A tryptophan on a strand of the target, a TfoX N-terminal domain-containing protein from Actinomycetota, lies in a patch of aromatic and other nonpolar side chains bordered by lysines. The binder is a nanobody modelled against this patch. Every structure and binding verdict here is a computed prediction, not a measurement.

Target: MTVDELFERASRRLVRGPGVEQGRMLHAVGLRVAGGKYFAFVTGGQLVVKLPAGRVAELIASREGIPFSAGKGRPMKEWVGLRPRDEAACAAYLREARKFVAGESLVPG

Starting nanobody: QLQLVESGGGLVQAGGSMRLSCAASRNIGSIDFGWHRQAPGKQRELVAKILGDITSYADSVKGRFTISRDNTKNTVYLQMNSLKVEDTAVYYCAAFDWGDARFYWGQGTQVTVSS

Computed backbone of the complex, before any changes:
């Protein structure tokens, strides 16, 4: 199963519930929370998610994740590329990213 | 917050050229851009995108339109050559800012191609 297929399957449940919407952007289908912040995309055969910088660094150090950048820019501190093994792993990353981004929107600081 | 202001639209004869600009209100180093257009009675469609430095185009405009960016001026351009009447539309600049994880639209600029 491709990362695209894993994303589609894992995202269905989130989108049926409250507070998560699917959106189309320039290059990818993504998920966003209420208030309009995106937390996940599928692009370039990878799941790309927004997570706290410390968590991104951990995933890269463990080789679970790879650095993500837009174009030729430097790797982003709060975005990471992933290749989940299965739908459960994909869903776990999506929930983690949703929680992070939803927390940013609701609680200052 | 990111504000996008399009300019450069107007009336042009078929076969002519026109350059659109999209001025962003802050640094665009972590921002991807696209140009969309909406003709009367039609859905808005993506015609060109620039992801970092990587460009791509809708088939209907390939070879005629060029998207580019100047990060030092916080501006994205759409050069439109060999214009056709069917290119008549409102053209919108769109942006995704990876820093704040939000998608933004400009208010649009009218391009009218007369035969």
């Amino acid at each position: 199963m491709t990362v695209d297929e894993l994303f589609e399957r894992a995202s269905r449940r989130l989108v049926r519930g409250p507070g998560v919407e699917q959106g189309r952007m320039l290059h990818a289908v993504g998920l966003r929370v209420a208030g309009g912040k995106y937390f996940a995309f599928v692009t370039g055969g990878q799941l790309v998610v927004k997570l706290p910088a410390g968590r991104v660094a951990e995933l890269i150090a463990s080789r679970e994740g790879i650095p993500f950048s837009a174009g030729k820019g430097r790797p982003m501190k709060e975005w990471v590329g992933l290749r989940p093994r299965d739908e459960a792993a994909c869903a776990a990353y999506l929930r983690e990213a949703r929680k992070f981004v939803a927390g940013e929107s609701l609680v200052p600081g | 917050q990111l504000q996008l202001v399009e300019s450069g639209g107007g009336l042009v004869q078929a076969g002519g050229s026109m350059r659109l600009s999209c001025a962003a209100s802050r640094n665009i180093g972590s921002i991807d851009f696209g140009w969309h257009r909406q003709a009367p009675g039609k859905q808005r469609e993506l015609v060109a995108k620039i992801l970092g430095d990587i460009t791509s185009y809708a088939d209907s405009v390939k070879g005629r339109f060029t998207i580019s960016r100047d990060n030092t001026k916080n501006t994205v351009y759409l050069q439109m050559n060999s214009l056709k009447v069917e290119d008549t539309a409102v053209y919108y600049c769109a942006a995704f800012d990876w820093g704040d994880a939000r998608f933004y639209w400009g208010q649009g600029t009218q391009v009218t191609v007369s035969s």

Numbering is sequential along each chain and follows no antibody scheme. Initially, the binder's CDR3 loop covers target W79, M25, Y38 and F41, while CDR2 meets target L26, H27 and K72. Each step edits the current lead, the best binder so far, and only improvements carry forward.

## Step 1: G99E

Problem: G99 in CDR3 grazes target K50. Does the G99E variant hold onto the target as well as before?

Solution: Yes, and it is predicted to hold better, becoming the current lead. E99 still only grazes that lysine, but binder W98 gains target M25. Charge attraction or a steadier loop may help.

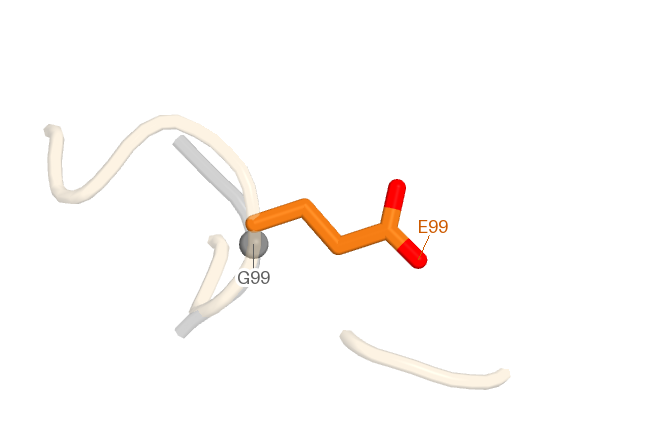
G99E, with no target residue near enough to draw; close-ups show old side chains gray, new ones orange and target residues blue. Dashes in these pictures mark polar contacts in a single prediction; the text follows the consensus of the predictions, so the two can differ.

## Step 2: E99W/R102W

Problem: In CDR3, E99 grazes target K50, while R102 hydrogen-bonds to the target's G35 backbone and lies against K37. Is E99W/R102W harmful or helpful?

Solution: Very harmful, the prediction says. W99 makes little contact, and W102 meets target G35, G36, K37 and P108 without the hydrogen bond. Added bulk probably cannot replace the polar interactions.

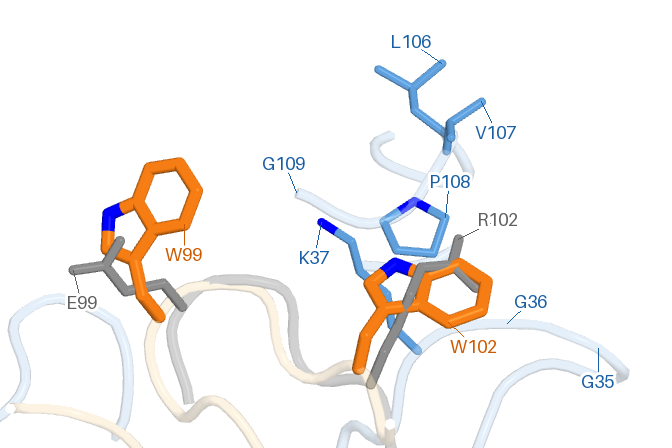
E99W/R102W with target G35, G36, K37 and P108.

## Step 3: F33I/A101I

Problem: F33 in CDR1 brushes target L26. A101 in CDR3 pairs backbones with target Y38 and contacts K50. Is F33I/A101I a good or bad idea?

Solution: A bad idea; predicted binding drops sharply. No reliable pose emerges, so contacts cannot show which edit is responsible.

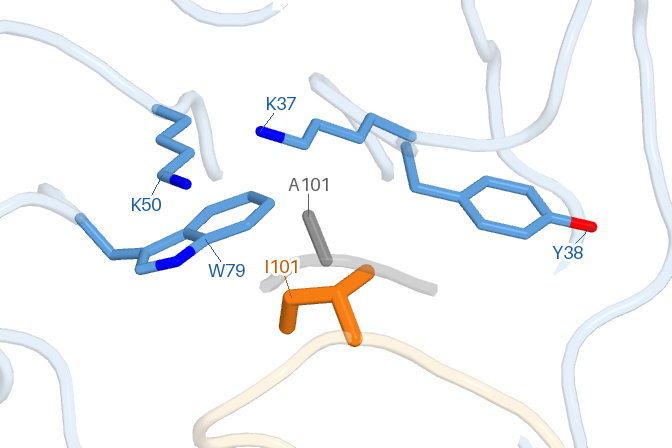
A101I with target K37, Y38, K50 and W79.

## Step 4: I54S

Problem: I54 in CDR2 just reaches target G71. Would I54S bind better or worse than the current lead?

Solution: Neither; the prediction is about the same, and the edit is dropped. S54 makes no lasting contact, suggesting that this position contributes little.

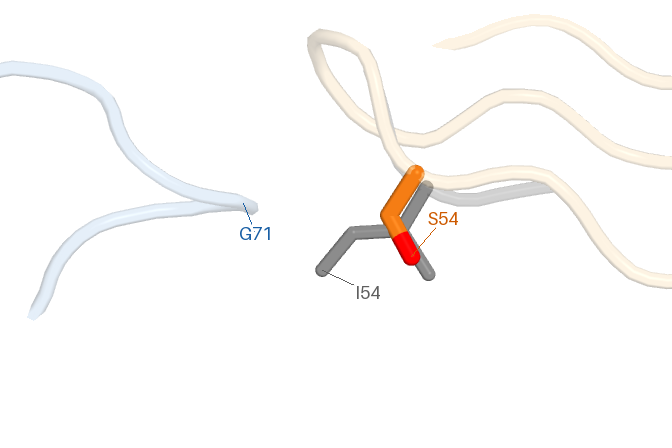
I54S with target G71.

## Step 5: G34D/K49R

Problem: G34 in CDR1 skims target L26, and K49 in CDR2 skims target L26 and H27. Is G34D/K49R positive, negative or null for affinity?

Solution: Strongly negative, as modelled. Both new residues press against target L26, and R49 hydrogen-bonds to its backbone. These gains do not explain the loss, though placing aspartate against leucine may be costly.

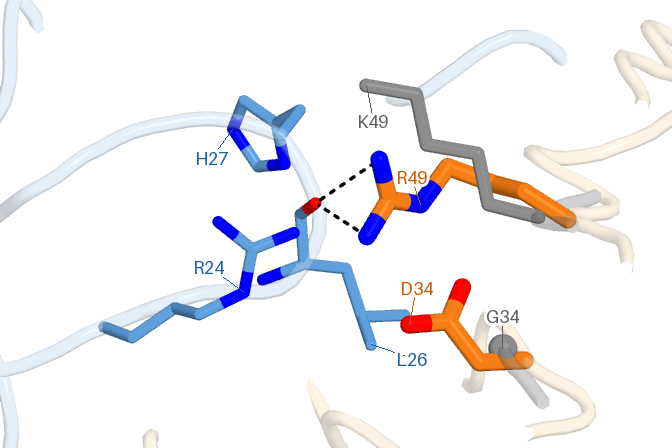
G34D/K49R with target R24, L26 and H27.

## Step 6: L51I/F96L

Problem: L51 in CDR2 contacts target L26 and H27, and F96 in CDR3 contacts target M25, Y38 and W79. Does L51I/F96L hold on as well as before?

Solution: No, it is predicted to hold less well. I51 meets target L26 and A70, while L96 keeps only target M25. Lost aromatic packing is a plausible cause, though neither edit is isolated.

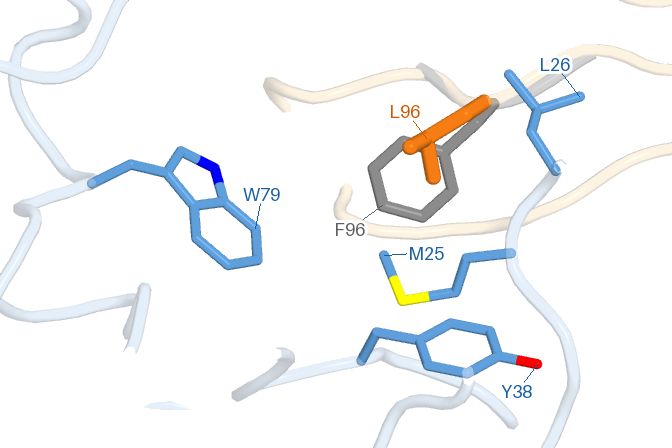
F96L with target M25, L26, Y38 and W79.

## Step 7: I31M/G52L

Problem: I31 in CDR1 has no stable contact, and G52 in CDR2 brushes target G71. Is I31M/G52L harmful or helpful?

Solution: Helpful, by prediction, and both edits join the current lead. M31 remains unengaged, while L52 rests on target F68 and A70. Binder L46 and K49 gain packing against target L26, and binder L51 against target M25. The new leucine may extend the nonpolar interface, although M31 could contribute indirectly.

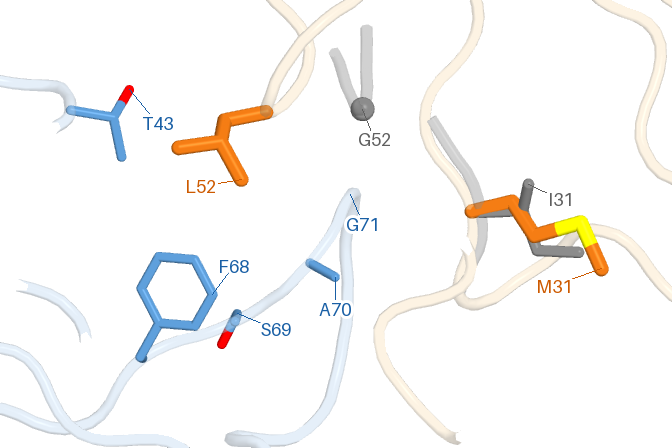
I31M/G52L with target F68, A70 and G71, the old binder laid onto the new pose.

## Step 8: K49R/D100N

Problem: K49 now lies against target L26 and hydrogen-bonds to its backbone. D100 in CDR3 grazes target K37. Is K49R/D100N a good or bad idea?

Solution: A bad idea; computed binding falls steeply. R49 contacts target L26 and H27 without the bond, N100 still grazes target K37, and binder L52 loses target F68. Two large losses now share K49R, suggesting a poor fit without proving it.

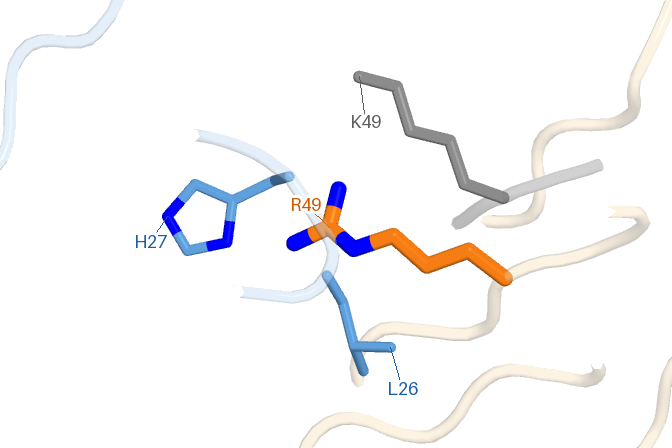
K49R with target L26 and H27.

## Step 9: D100Y/F103R

Problem: In CDR3, D100 grazes target K37, and F103 covers target M25 and L26. Would D100Y/F103R bind better or worse?

Solution: Far worse than the current lead, as modelled. Y100 reaches target K37 and P108, but R103 only skims target L26. The pose shifts, and binder K49 loses its hydrogen bond. A charge probably suits this greasy spot poorly, though Y100 may share the blame.

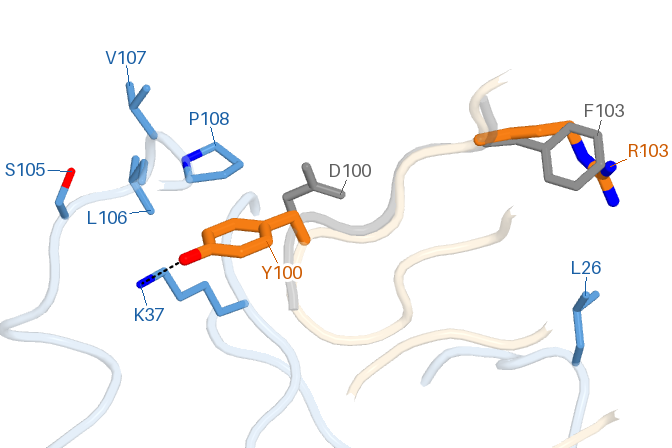
D100Y/F103R with target L26, K37 and P108, the old binder laid onto the new pose.

## Step 10: G29L/G34N

Problem: In CDR1, G29 has no regular contact, and G34 skims target L26. Is G29L/G34N positive, negative or null for affinity?

Solution: Strongly negative, by prediction. L29 brushes target A70, G71, K72 and R74, and N34 presses against target L26. The contacts offer no clear cause; either glycine may provide needed room or flexibility.

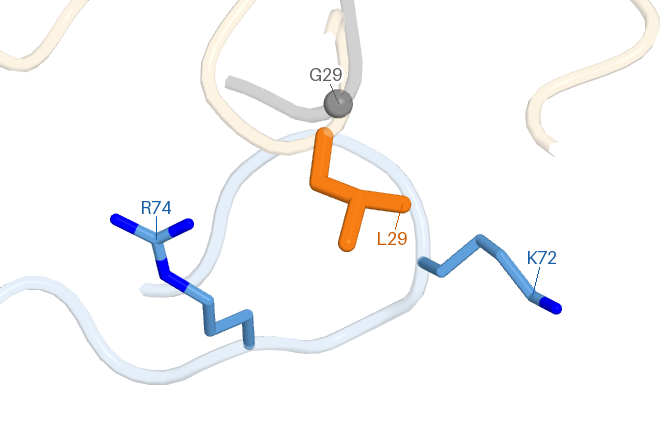
G29L with target K72 and R74.

## Step 11: I54S/A101M

Problem: I54 now has no lasting contact, while A101 pairs backbones with target Y38 and contacts K50. Does I54S/A101M hold on as well as before?

Solution: No, its predicted hold is far weaker. M101 keeps those contacts and adds target K37 and W79, but binder L46 and K49 lose packing on target L26. Since I54S alone is neutral in step 4, A101M is the likely cause, perhaps through crowding.

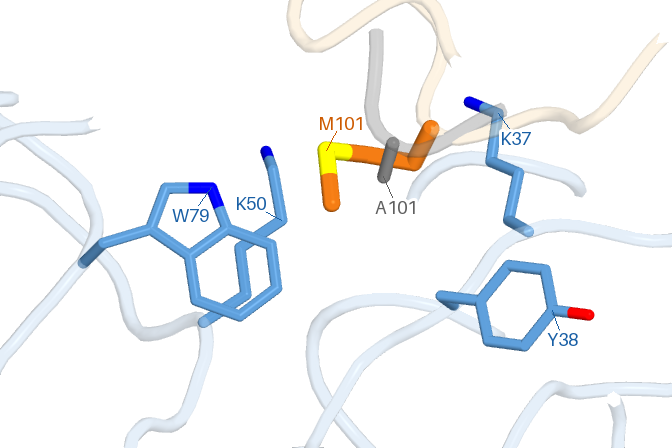
A101M with target K37, Y38, K50 and W79.

## Step 12: F96P

Problem: F96 sits against target M25, Y38 and F41. Is F96P harmful or helpful?

Solution: Very harmful, as computed, with no dependable pose. Proline removes the aromatic ring and restricts the backbone, and either change could disrupt CDR3.

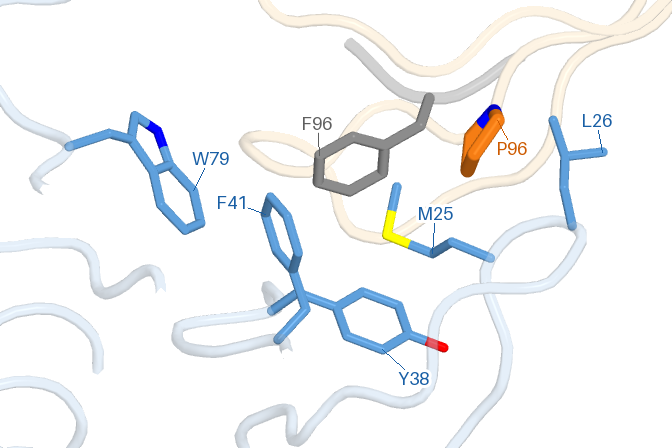
F96P with target M25, Y38, F41 and W79.

## Step 13: L51A

Problem: L51 rests on target M25. Is L51A a good or bad idea?

Solution: A bad idea; predicted binding drops. A51 only brushes target L26 and H27, binder L46 loses both, and binder F96 loses target F41. Alanine seems too short to support the surrounding packing.

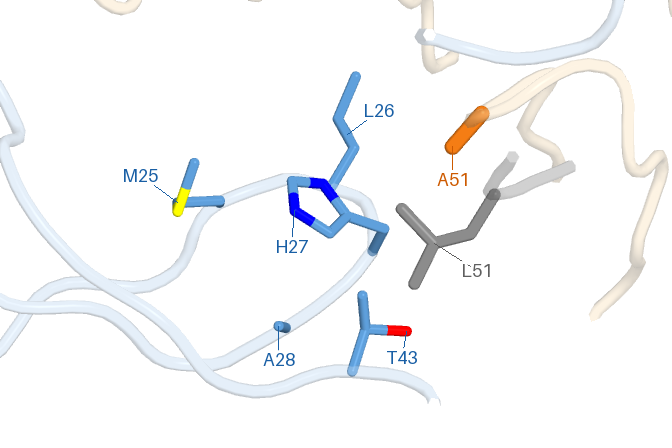
L51A with target M25, L26 and H27.

## Step 14: D53L/E99F

Problem: D53 in CDR2 contacts target G71, and E99 grazes target K50 and M76. Would D53L/E99F bind better or worse?

Solution: Far worse, by prediction. L53 finds no stable partner, F99 leans on target M76, and binder L51 and L52 lose target M25 and F68 respectively. Disturbed packing may be the cause, as may losing the glutamate near a target lysine.

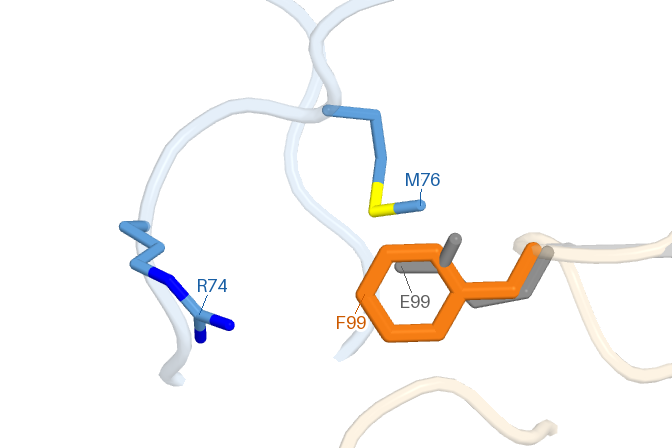
E99F with target R74 and M76.

## Step 15: W98L/R102Q

Problem: W98 in CDR3 contacts target M25, F41, F68, A70 and W79, with a backbone hydrogen bond to the last. R102 engages target G35 and K37. Is W98L/R102Q positive, negative or null for affinity?

Solution: Strongly negative, as modelled, and no trustworthy pose remains. Leucine probably cannot span the tryptophan's broad footprint, but the two edits' effects cannot be separated.

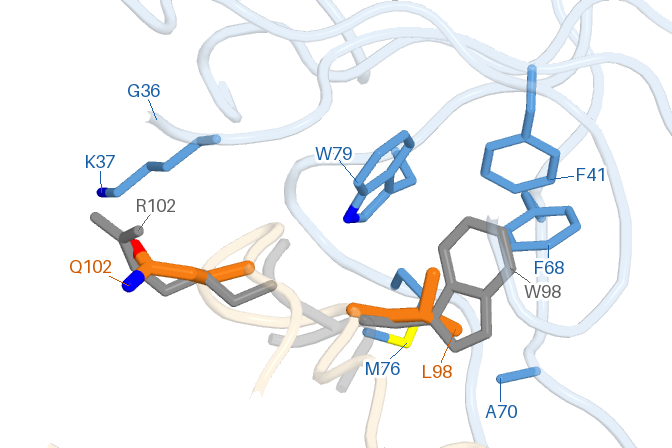
W98L/R102Q with target K37, F41, F68 and W79.

## Step 16: F96L/A101Y

Problem: F96 contacts target M25, Y38 and F41, and A101 meets target Y38 and K50. Does F96L/A101Y hold on as well as before?

Solution: No, it is predicted to hold far less well, with no reliable pose. A gap at binder position 96 and crowding at 101 would both fit the earlier results.

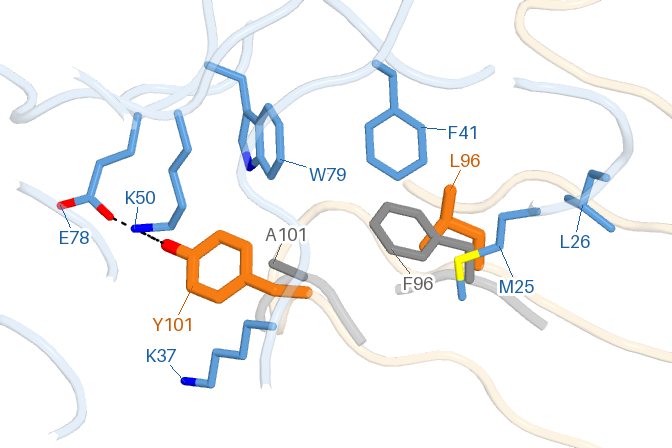
F96L/A101Y with target M25, F41, K50 and W79.

## Step 17: R102F

Problem: R102 hydrogen-bonds to the target's G35 backbone and lies against K37. Is R102F harmful or helpful?

Solution: Very harmful, the prediction says. F102 contacts target G36 and K37 without the bond, and CDR2 loses several contacts. Like tryptophan earlier, phenylalanine apparently cannot replace arginine's long, flexible hydrogen-bond donor.

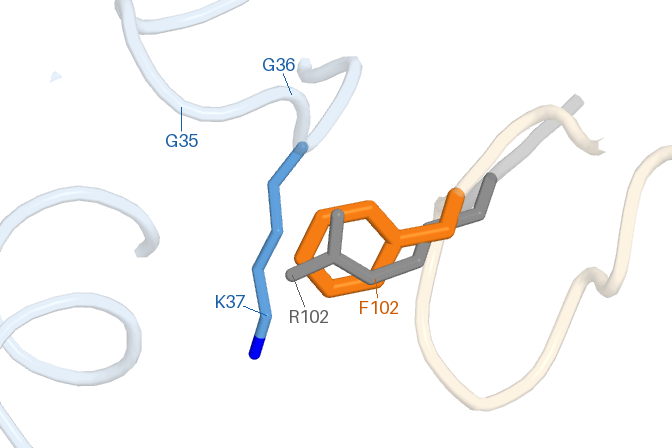
R102F with target G35, G36 and K37.

## Step 18: D53G/T55I

Problem: In CDR2, D53 contacts target G71, and T55 has no regular partner. Is D53G/T55I a good or bad idea?

Solution: A good idea; predicted affinity rises, and both edits are kept. G53 only skims target G71, I55 stays unengaged, and binder L51 gains target L26. Direct contacts do not explain the gain; the loop may settle more favorably.

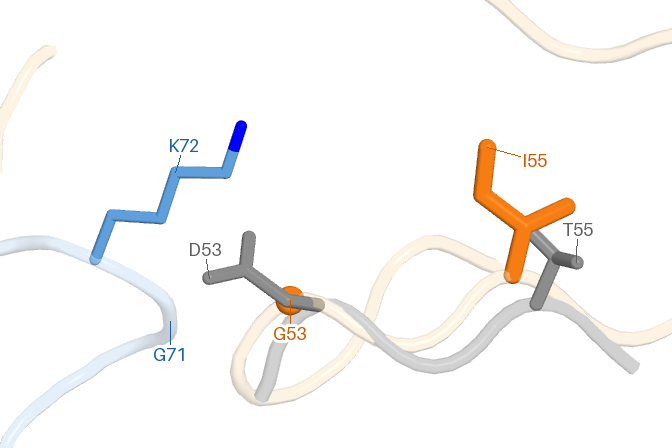
D53G/T55I with target G71 and K72.

## What the target wants

The best design carries I31M/G52L/D53G/T55I/G99E. It has a confidently modelled interface and is predicted to bind far better than the start.

Final nanobody: QLQLVESGGGLVQAGGSMRLSCAASRNIGSMDFGWHRQAPGKQRELVAKILLGIISYADSVKGRFTISRDNTKNTVYLQMNSLKVEDTAVYYCAAFDWEDARFYWGQGTQVTVSS

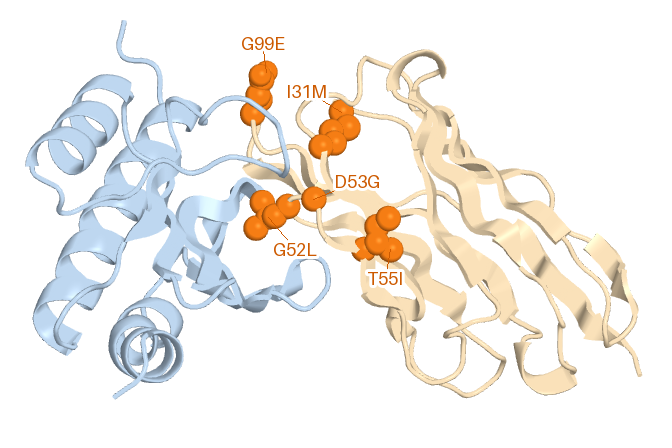
The final complex, with the target pale blue, the binder pale orange and side chains that differ from the start as orange spheres.

The predictions favor aromatic binder residues F96 and W98 over the patch around target W79, with binder F103 covering target M25 and L26. Binder leucines 46, 51 and 52 extend this nonpolar surface across target M25, L26, F68 and A70. Binder K49, a small A101 and R102 add hydrogen bonds to the target backbone at L26, Y38 and G35 respectively, and glutamate is favored at binder position 99.

They disfavor shrinking binder L51, removing the ring of F96, enlarging A101 or making R102 aromatic. Paired edits also argue, less directly, against replacing binder G34, K49, W98 or F103. Extra contacts alone are a poor guide, since several variants gain them while predicted binding falls.